A surface crowded with arginines poses a particular chemical problem: a binder must accommodate their positive charges while fitting against their long, flexible side chains. The target here, an RNA polymerase sigma-70 region 2 domain-containing protein from Bacillota, presents such a surface along a helix flanked by loops.

Target sequence: MDDIRLLEILDSSPSDGMELLKSLYDEPVRLAAAQRLNSAKDVQACVQETFADFYIQRKQFDPSKGSLRGYLITISTRKAIRRWRIFRRKLPDTQDSFR

The starting design is an 83-residue minibinder: PDKYFSPFEEIVLKMSDKEAYRQSKALYRYIRKKGPYDSPEVRRKVRVFRRLIRKLDRGEKLSDDEWDALYDLYVDLHEVYVG

In silico complex, binder last:
């Protein structure tokens, strides 16, 4: 599937485009999230948010700069790290001594 | 190449909050020394960056969104000023 063609489908038929996007990229997006998150629930949330964020921001993706696969993996990785930081802050640790 | 995510960005995003604060202070001191940048967008980022650092200097807690903004601003501004 050509990245440009998928973007065209997303514009003309959002539900069909999103189903296709998820069928193609769920596994790499999920693997990227799972590298940093321990819970299947957190991984699922990260995956769902990755595809939602991509749809909202899709006009920012430039196929001349890289693949859609790499772009989605990047979104997933960033979201996973942010979720991991939030979890880290809630652990009983020395967060208050940071000051 | 399929990279939208630099190795440098990954290192920064994984820093502890304590280290991110320390690194942000050092970067801001460097930015002040270099002087103003000609981009309104860069100047806006510096203003927000300074504000978040000042909150931490005063002992205020940052929200999760404010922490995310600090990490992201560090990456962006480091790229602009340090390269």
């Amino acid at each position: 599937m050509d990245d440009i063609r998928l973007l065209e489908i997303l514009d003309s038929s959002p539900s069909d485009g999103m189903e296709l996007l998820k069928s193609l990229y769920d596994e790499p997006v999920r693997l990227a999230a799972a590298q940093r998150l321990n819970s299947a629930k957190d991984v699922q949330a990260c995956v769902q948010e990755t595809f939602a964020d991509f749809y909202i921001q899709r006009k920012q993706f430039d196929p001349s700069k890289g693949s859609l696969r790499g772009y989605l993996i990047t979104i997933s990785t960033r979201k996973a790290i942010r979720r991991w930081r939030i979890f880290r802050r809630k652990l009983p640790d020395t967060q208050d001594s940071f000051r | 190449p399929d990279k939208y995510f630099s190795p440098f960005e990954e290192i920064v995003l994984k820093m502890s909050d304590k280290e991110a604060y320390r690194q942000s202070k050092a970067l801001y001191r460097y930015i002040r020394k270099k002087g103003p940048y000609d981009s309104p967008e860069v100047r806006r980022k510096v203003r927000v960056f300074r504000r978040l650092i000042r909150k931490l200097d005063r002992g205020e807690k940052l929200s999760d969104d404010e922490w995310d903004a600090l990490y992201d601003l560090y990456v962006d501004l480091h790229e602009v000023y340090v390269g």

All structures and outcomes described here are computed, and none has been tested in the laboratory.

In the starting model, binder Y4 nestles among target F61, K65, G66, Y71 and T74. Several binder carboxylates pair with target arginines, while binder Y21 and W67 rest against target F98. Each candidate carries substitutions in the binder and is compared with the running best, initially this design.

The first candidate combines D17E with E60D and is predicted to weaken binding greatly. Binder D17 originally forms salt bridges with target R88 and R89, whereas E60 has no stable contact. Both charges are preserved, so side-chain length may matter, but the new complex is too uncertain to show which change is responsible.

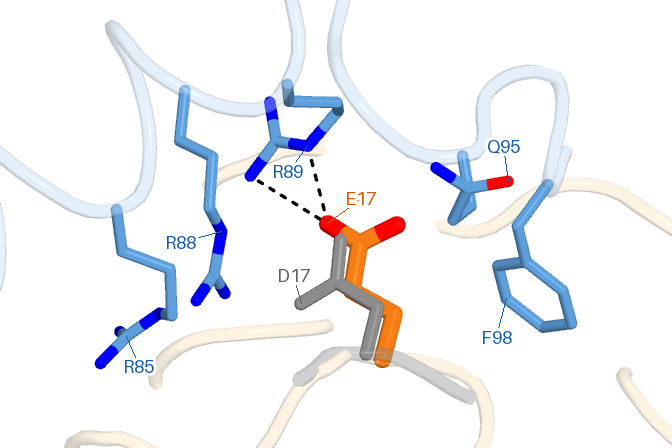
D17E near target R88 and R89, with the old side chain in gray, the new one in orange and target residues in blue. Here and below, any dashes link polar atoms that lie close in one sampled model; the text counts only contacts that most of the models share.

Together, D2I, M15E, Y21R and R58Y are predicted to be strongly deleterious. Isoleucine cannot reproduce the side-chain hydrogen bonding of binder D2 to target S67, and Y21R replaces a ring lying against target F98 with a positive charge. Either could contribute, although no reliable binding geometry emerges.

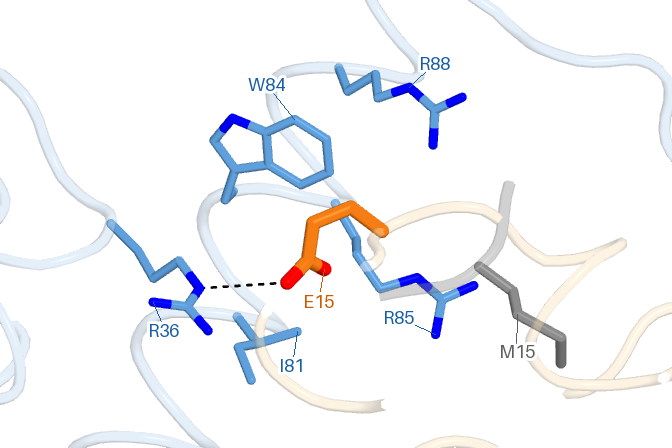
M15E with target R36, I81, W84, R85 and R88.

Pairing E10R with D68E is predicted to weaken binding sharply. Binder E68 forms salt bridges with target R82, R85 and R89, where aspartate paired only with R85. The charge reversal at position 10, however, removes a salt bridge to target R36, and binder L13 loses its backbone hydrogen bond to R85. These losses may outweigh the new pairings.

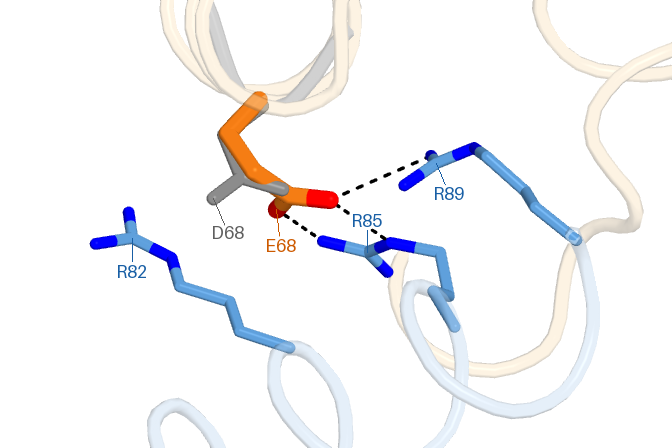
D68E beside target R82, R85 and R89.

On its own, D2H is predicted to be neutral. The hydrogen bonds from binder position 2 to target S67 disappear, but binder Y4 gains one to the S67 backbone, and binder F5 and D17 settle against target I81 and F98, respectively. The changes plausibly offset each other, and D2 is retained.

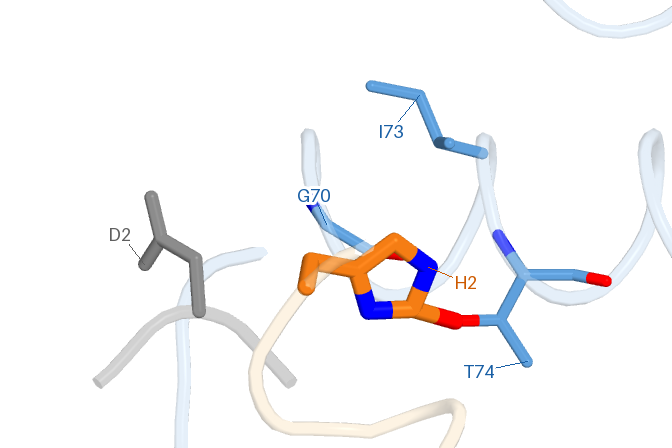
D2H near target G70, I73 and T74, with the old binder laid onto the new pose.

The candidate carrying S16W and W67D is predicted to be highly deleterious. Binder S16 only grazes target R88, but W67 lies against target R89 and F98. Losing that broad ring is a plausible cause, as is added bulk at position 16, and the variant cannot be placed reliably enough to tell.

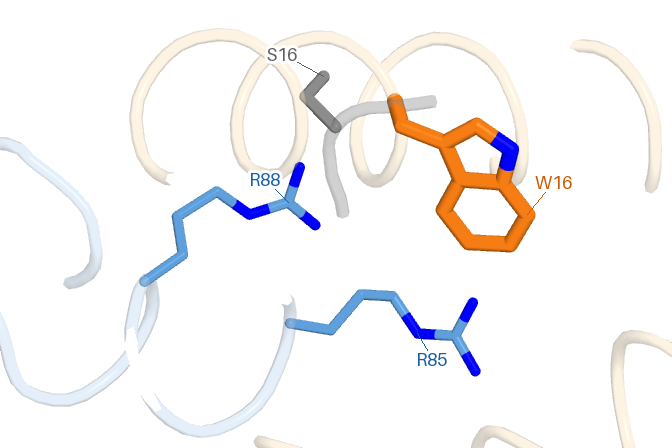
S16W near target R85 and R88, with the variant overlaid on the earlier pose.

F5M with E79N is predicted to strengthen binding. Binder M5 touches the same target residues as phenylalanine, T74, T77 and R78, while position 79 makes no lasting contact in either form. Flexible methionine may fit more comfortably, but the contacts do not explain the gain. Both substitutions enter the running best.

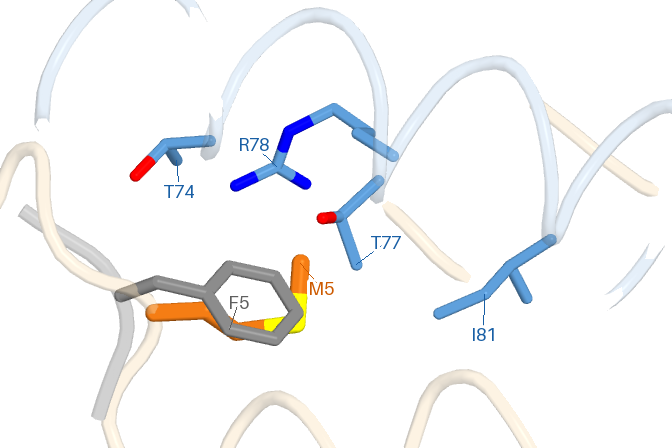
F5M beside target T74, T77, R78 and I81.

Introducing L13W and Y71W is predicted to weaken binding severely. Beforehand, binder L13 sits against target I81, and binder Y71 lies along target R85 and hydrogen bonds to R88. Two larger rings may crowd this part of the interface, though their new contacts cannot be assigned with confidence.

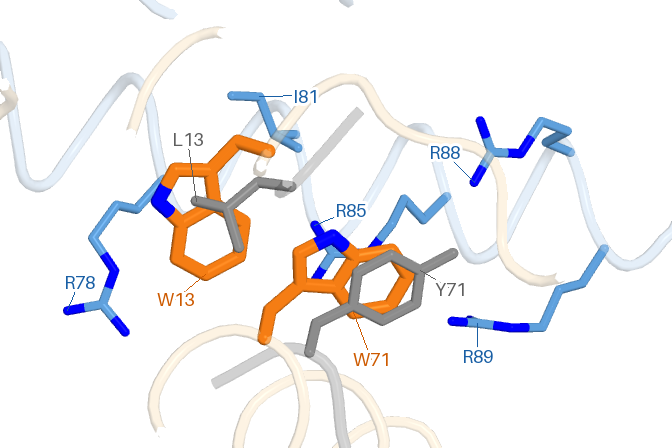
L13W and Y71W with target R78, I81, R85, R88 and R89.

The combination of P1Y, K3W, M15Q and G59Q is predicted to be strongly deleterious. Binder P1 and K3 only brush the region around target K65, M15 hydrogen bonds through its backbone to target R88, and G59 has no regular partner. All lie in loops, whose shape might change, but the variant gives no dependable complex to inspect.

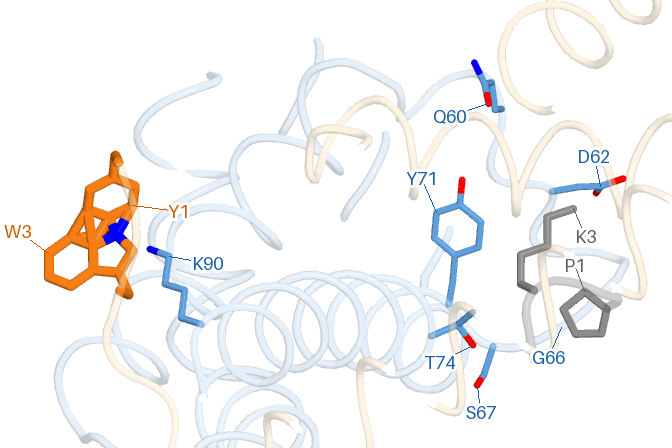
K3W and P1Y near target G66, S67, Y71 and T74, with the variant overlaid on the earlier pose.

F8I alone is predicted to be beneficial and is carried forward. Neither side chain makes a persistent target contact. Nearby, the backbone hydrogen bond to target R85 passes from binder L13 to V12, and binder K14 leaves both target I81 and the like-charged R36. The benefit may therefore be indirect, with a small adjustment of the first helix relieving repulsion.

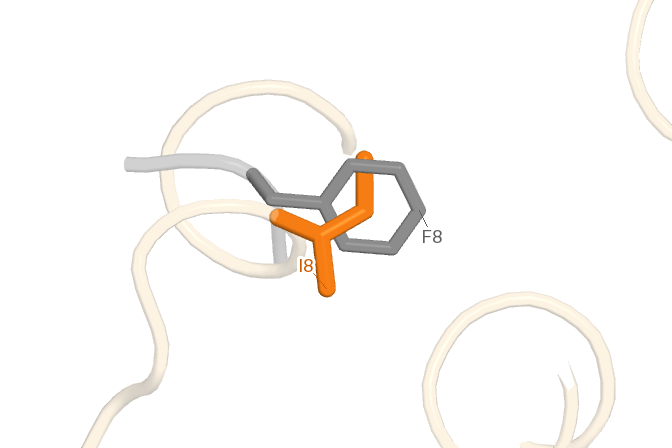
F8I, with no target residue close enough to be drawn.

The single substitution Y71L is predicted to weaken binding greatly. The binder tyrosine lies against target R85, which leucine scarcely reaches. Binder M15 and D17 pick up interactions with R85, but V12 loses its bond there and Y4 loses its bond to target S67. A flat ring appears to support this arginine better than a shorter, branched side chain.

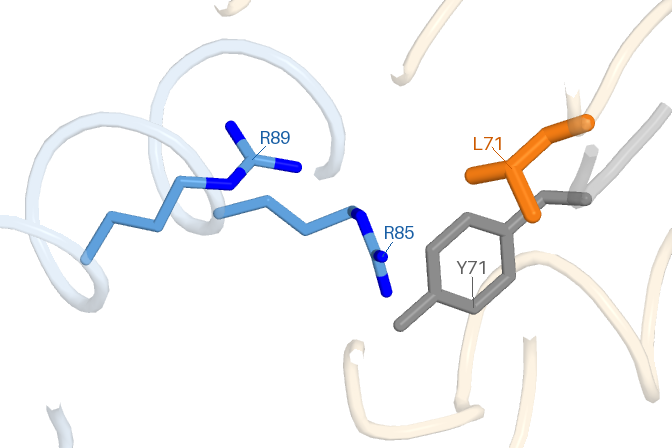
Y71L beside target R85 and R89.

Combining E9D and W67Y is predicted to be deleterious, though less severely. Binder D9 preserves the salt bridge to target R78. Binder Y67 still meets target R89 but no longer reaches F98, and Y4 again loses its bond to target S67. The smaller ring is a reasonable suspect, but the shorter acid could also contribute.

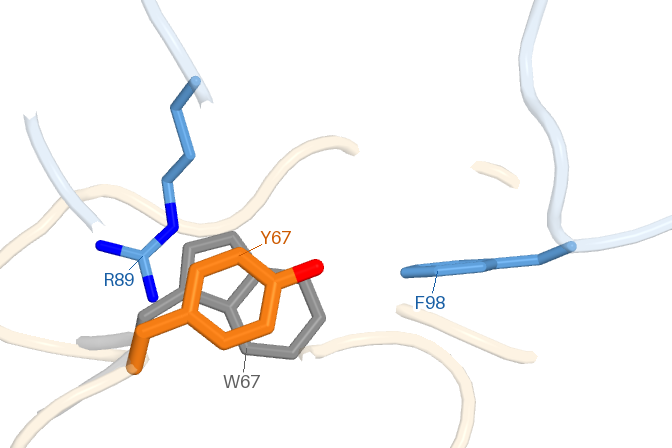
W67Y with target R89 and F98.

K3P is predicted to be neutral, leaving the running best unchanged. Proline packs against target K65 and makes a backbone hydrogen bond with it, where lysine made only glancing contact. Binder D2 meanwhile loses a hydrogen bond to target S67, perhaps cancelling the gain.

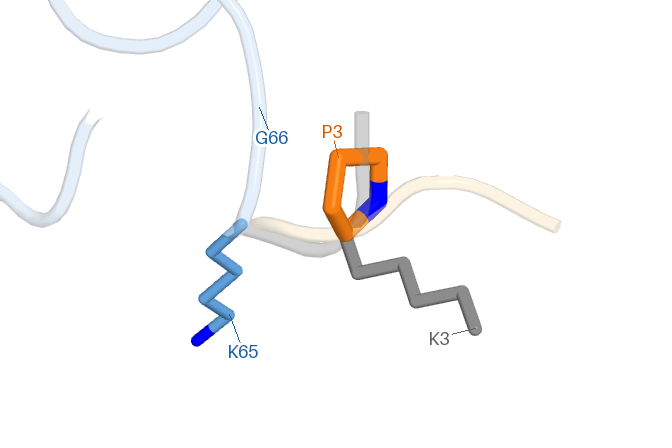
K3P beside target K65 and G66.

A candidate joining P1S, D2N, K3P and K14G is predicted to strengthen binding and becomes the running best. Binder P3 again engages target K65, while N2 hydrogen bonds to target T74 in place of the bonds from aspartate to S67. Binder S1 and G14 have no stable contacts. Since K3P alone makes little difference, the accompanying changes seem necessary, though none can be credited individually.

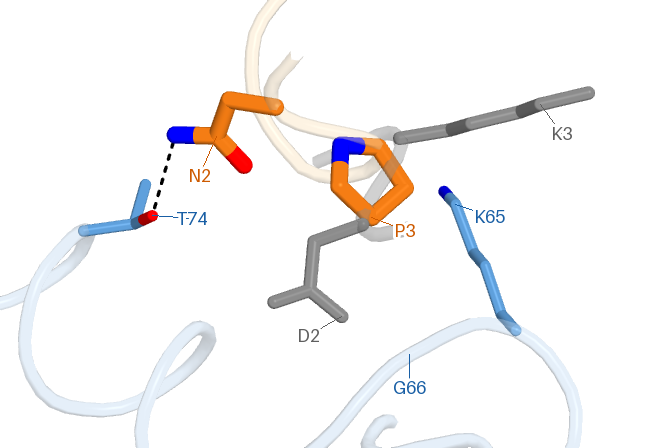
D2N and K3P near target K65, G66 and T74, with the old binder laid onto the new pose.

M15D is predicted to be highly deleterious. Binder M15 now touches target R85 only lightly, yet with aspartate no convincing complex forms. Direct contacts do not account for this; a short, charged side chain may disturb the loop between the binder's first two helices.

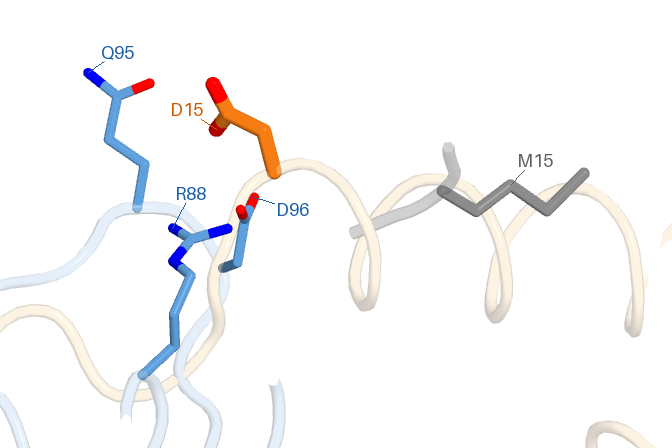
M15D near target R88, Q95 and D96, with the variant overlaid on the earlier pose.

Taken together, S16Y, D17A, K18E and D64W are predicted to weaken binding sharply. Binder D17 and D64 both pair with target R89, while D64 also touches target I86 and K18 rests on target F98. Removing both acids could leave R89 uncompensated, although the new geometry is uncertain and the effects cannot be separated.

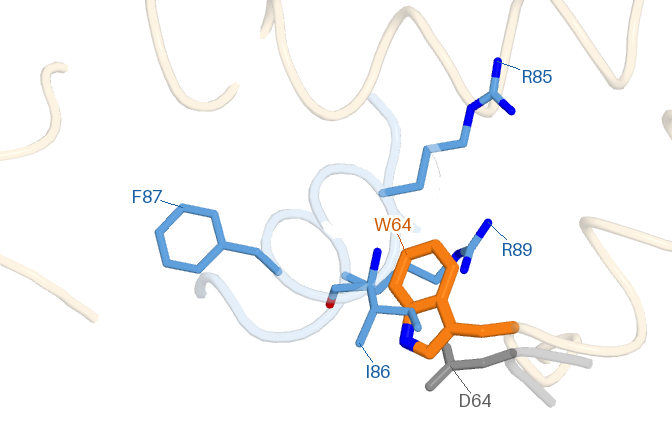
D64W near target R85, I86, F87 and R89, with the variant overlaid on the earlier pose.

By itself, S16V is predicted to be strongly deleterious. Binder S16 has no consistent target contact to lose, and the variant finds no well-defined placement. Serine often caps the start of a helix, so branched, nonpolar valine may unsettle the entry into the second helix.

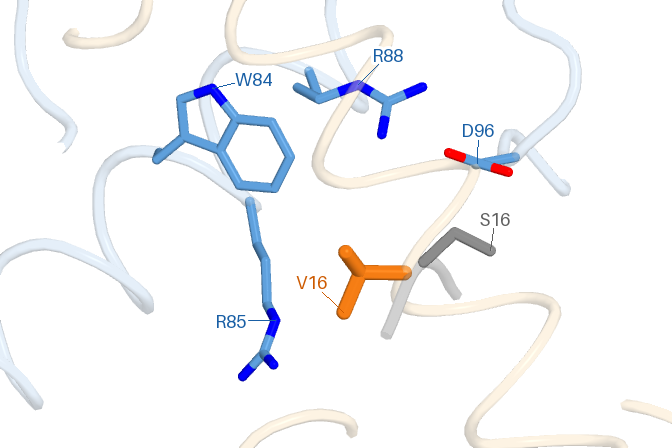
S16V near target W84, R85, R88 and D96, with the variant overlaid on the earlier pose.

The best design overall carries P1S, D2N, K3P, F5M, F8I, K14G and E79N. Its interface is modelled with confidence, and it is predicted to bind far better than the starting design.

Final sequence: SNPYMSPIEEIVLGMSDKEAYRQSKALYRYIRKKGPYDSPEVRRKVRVFRRLIRKLDRGEKLSDDEWDALYDLYVDLHNVYVG

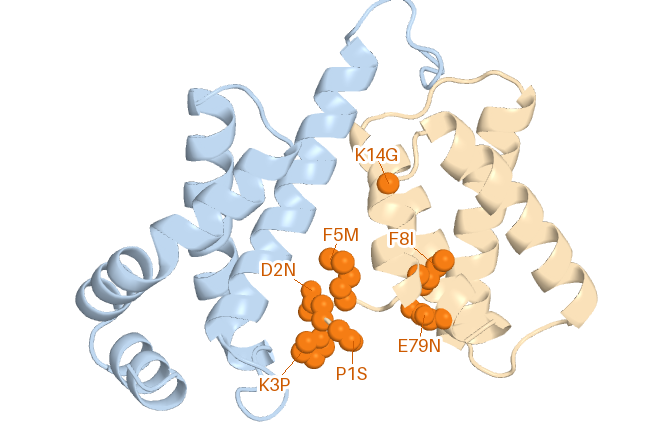
The final complex, with the target in pale blue, the binder in pale orange and side chains that differ from the start as orange spheres.

For this target, the predictions favor a binder that meets arginines with both carboxylates and rings. Binder E9 pairs with target R78, D72 with target R82, and D17 and D64 with target R89. Binder Y71 supports target R85, W67 spans target R89 and F98, and L13 covers target I81. At the binder's N-terminus, Y4 fills the site around target F61 and Y71, while N2 and P3 engage target T74 and K65.

The predictions disfavor leucine at binder position 71, aspartate at 15 and valine at 16. Less certainly, because these changes come only in combinations, they argue against shrinking binder W67, enlarging L13 or removing the acids facing target R89. Residues with little direct contact also deserve care: the favored binder has isoleucine at position 8 and keeps M15 and S16 in the loop that follows.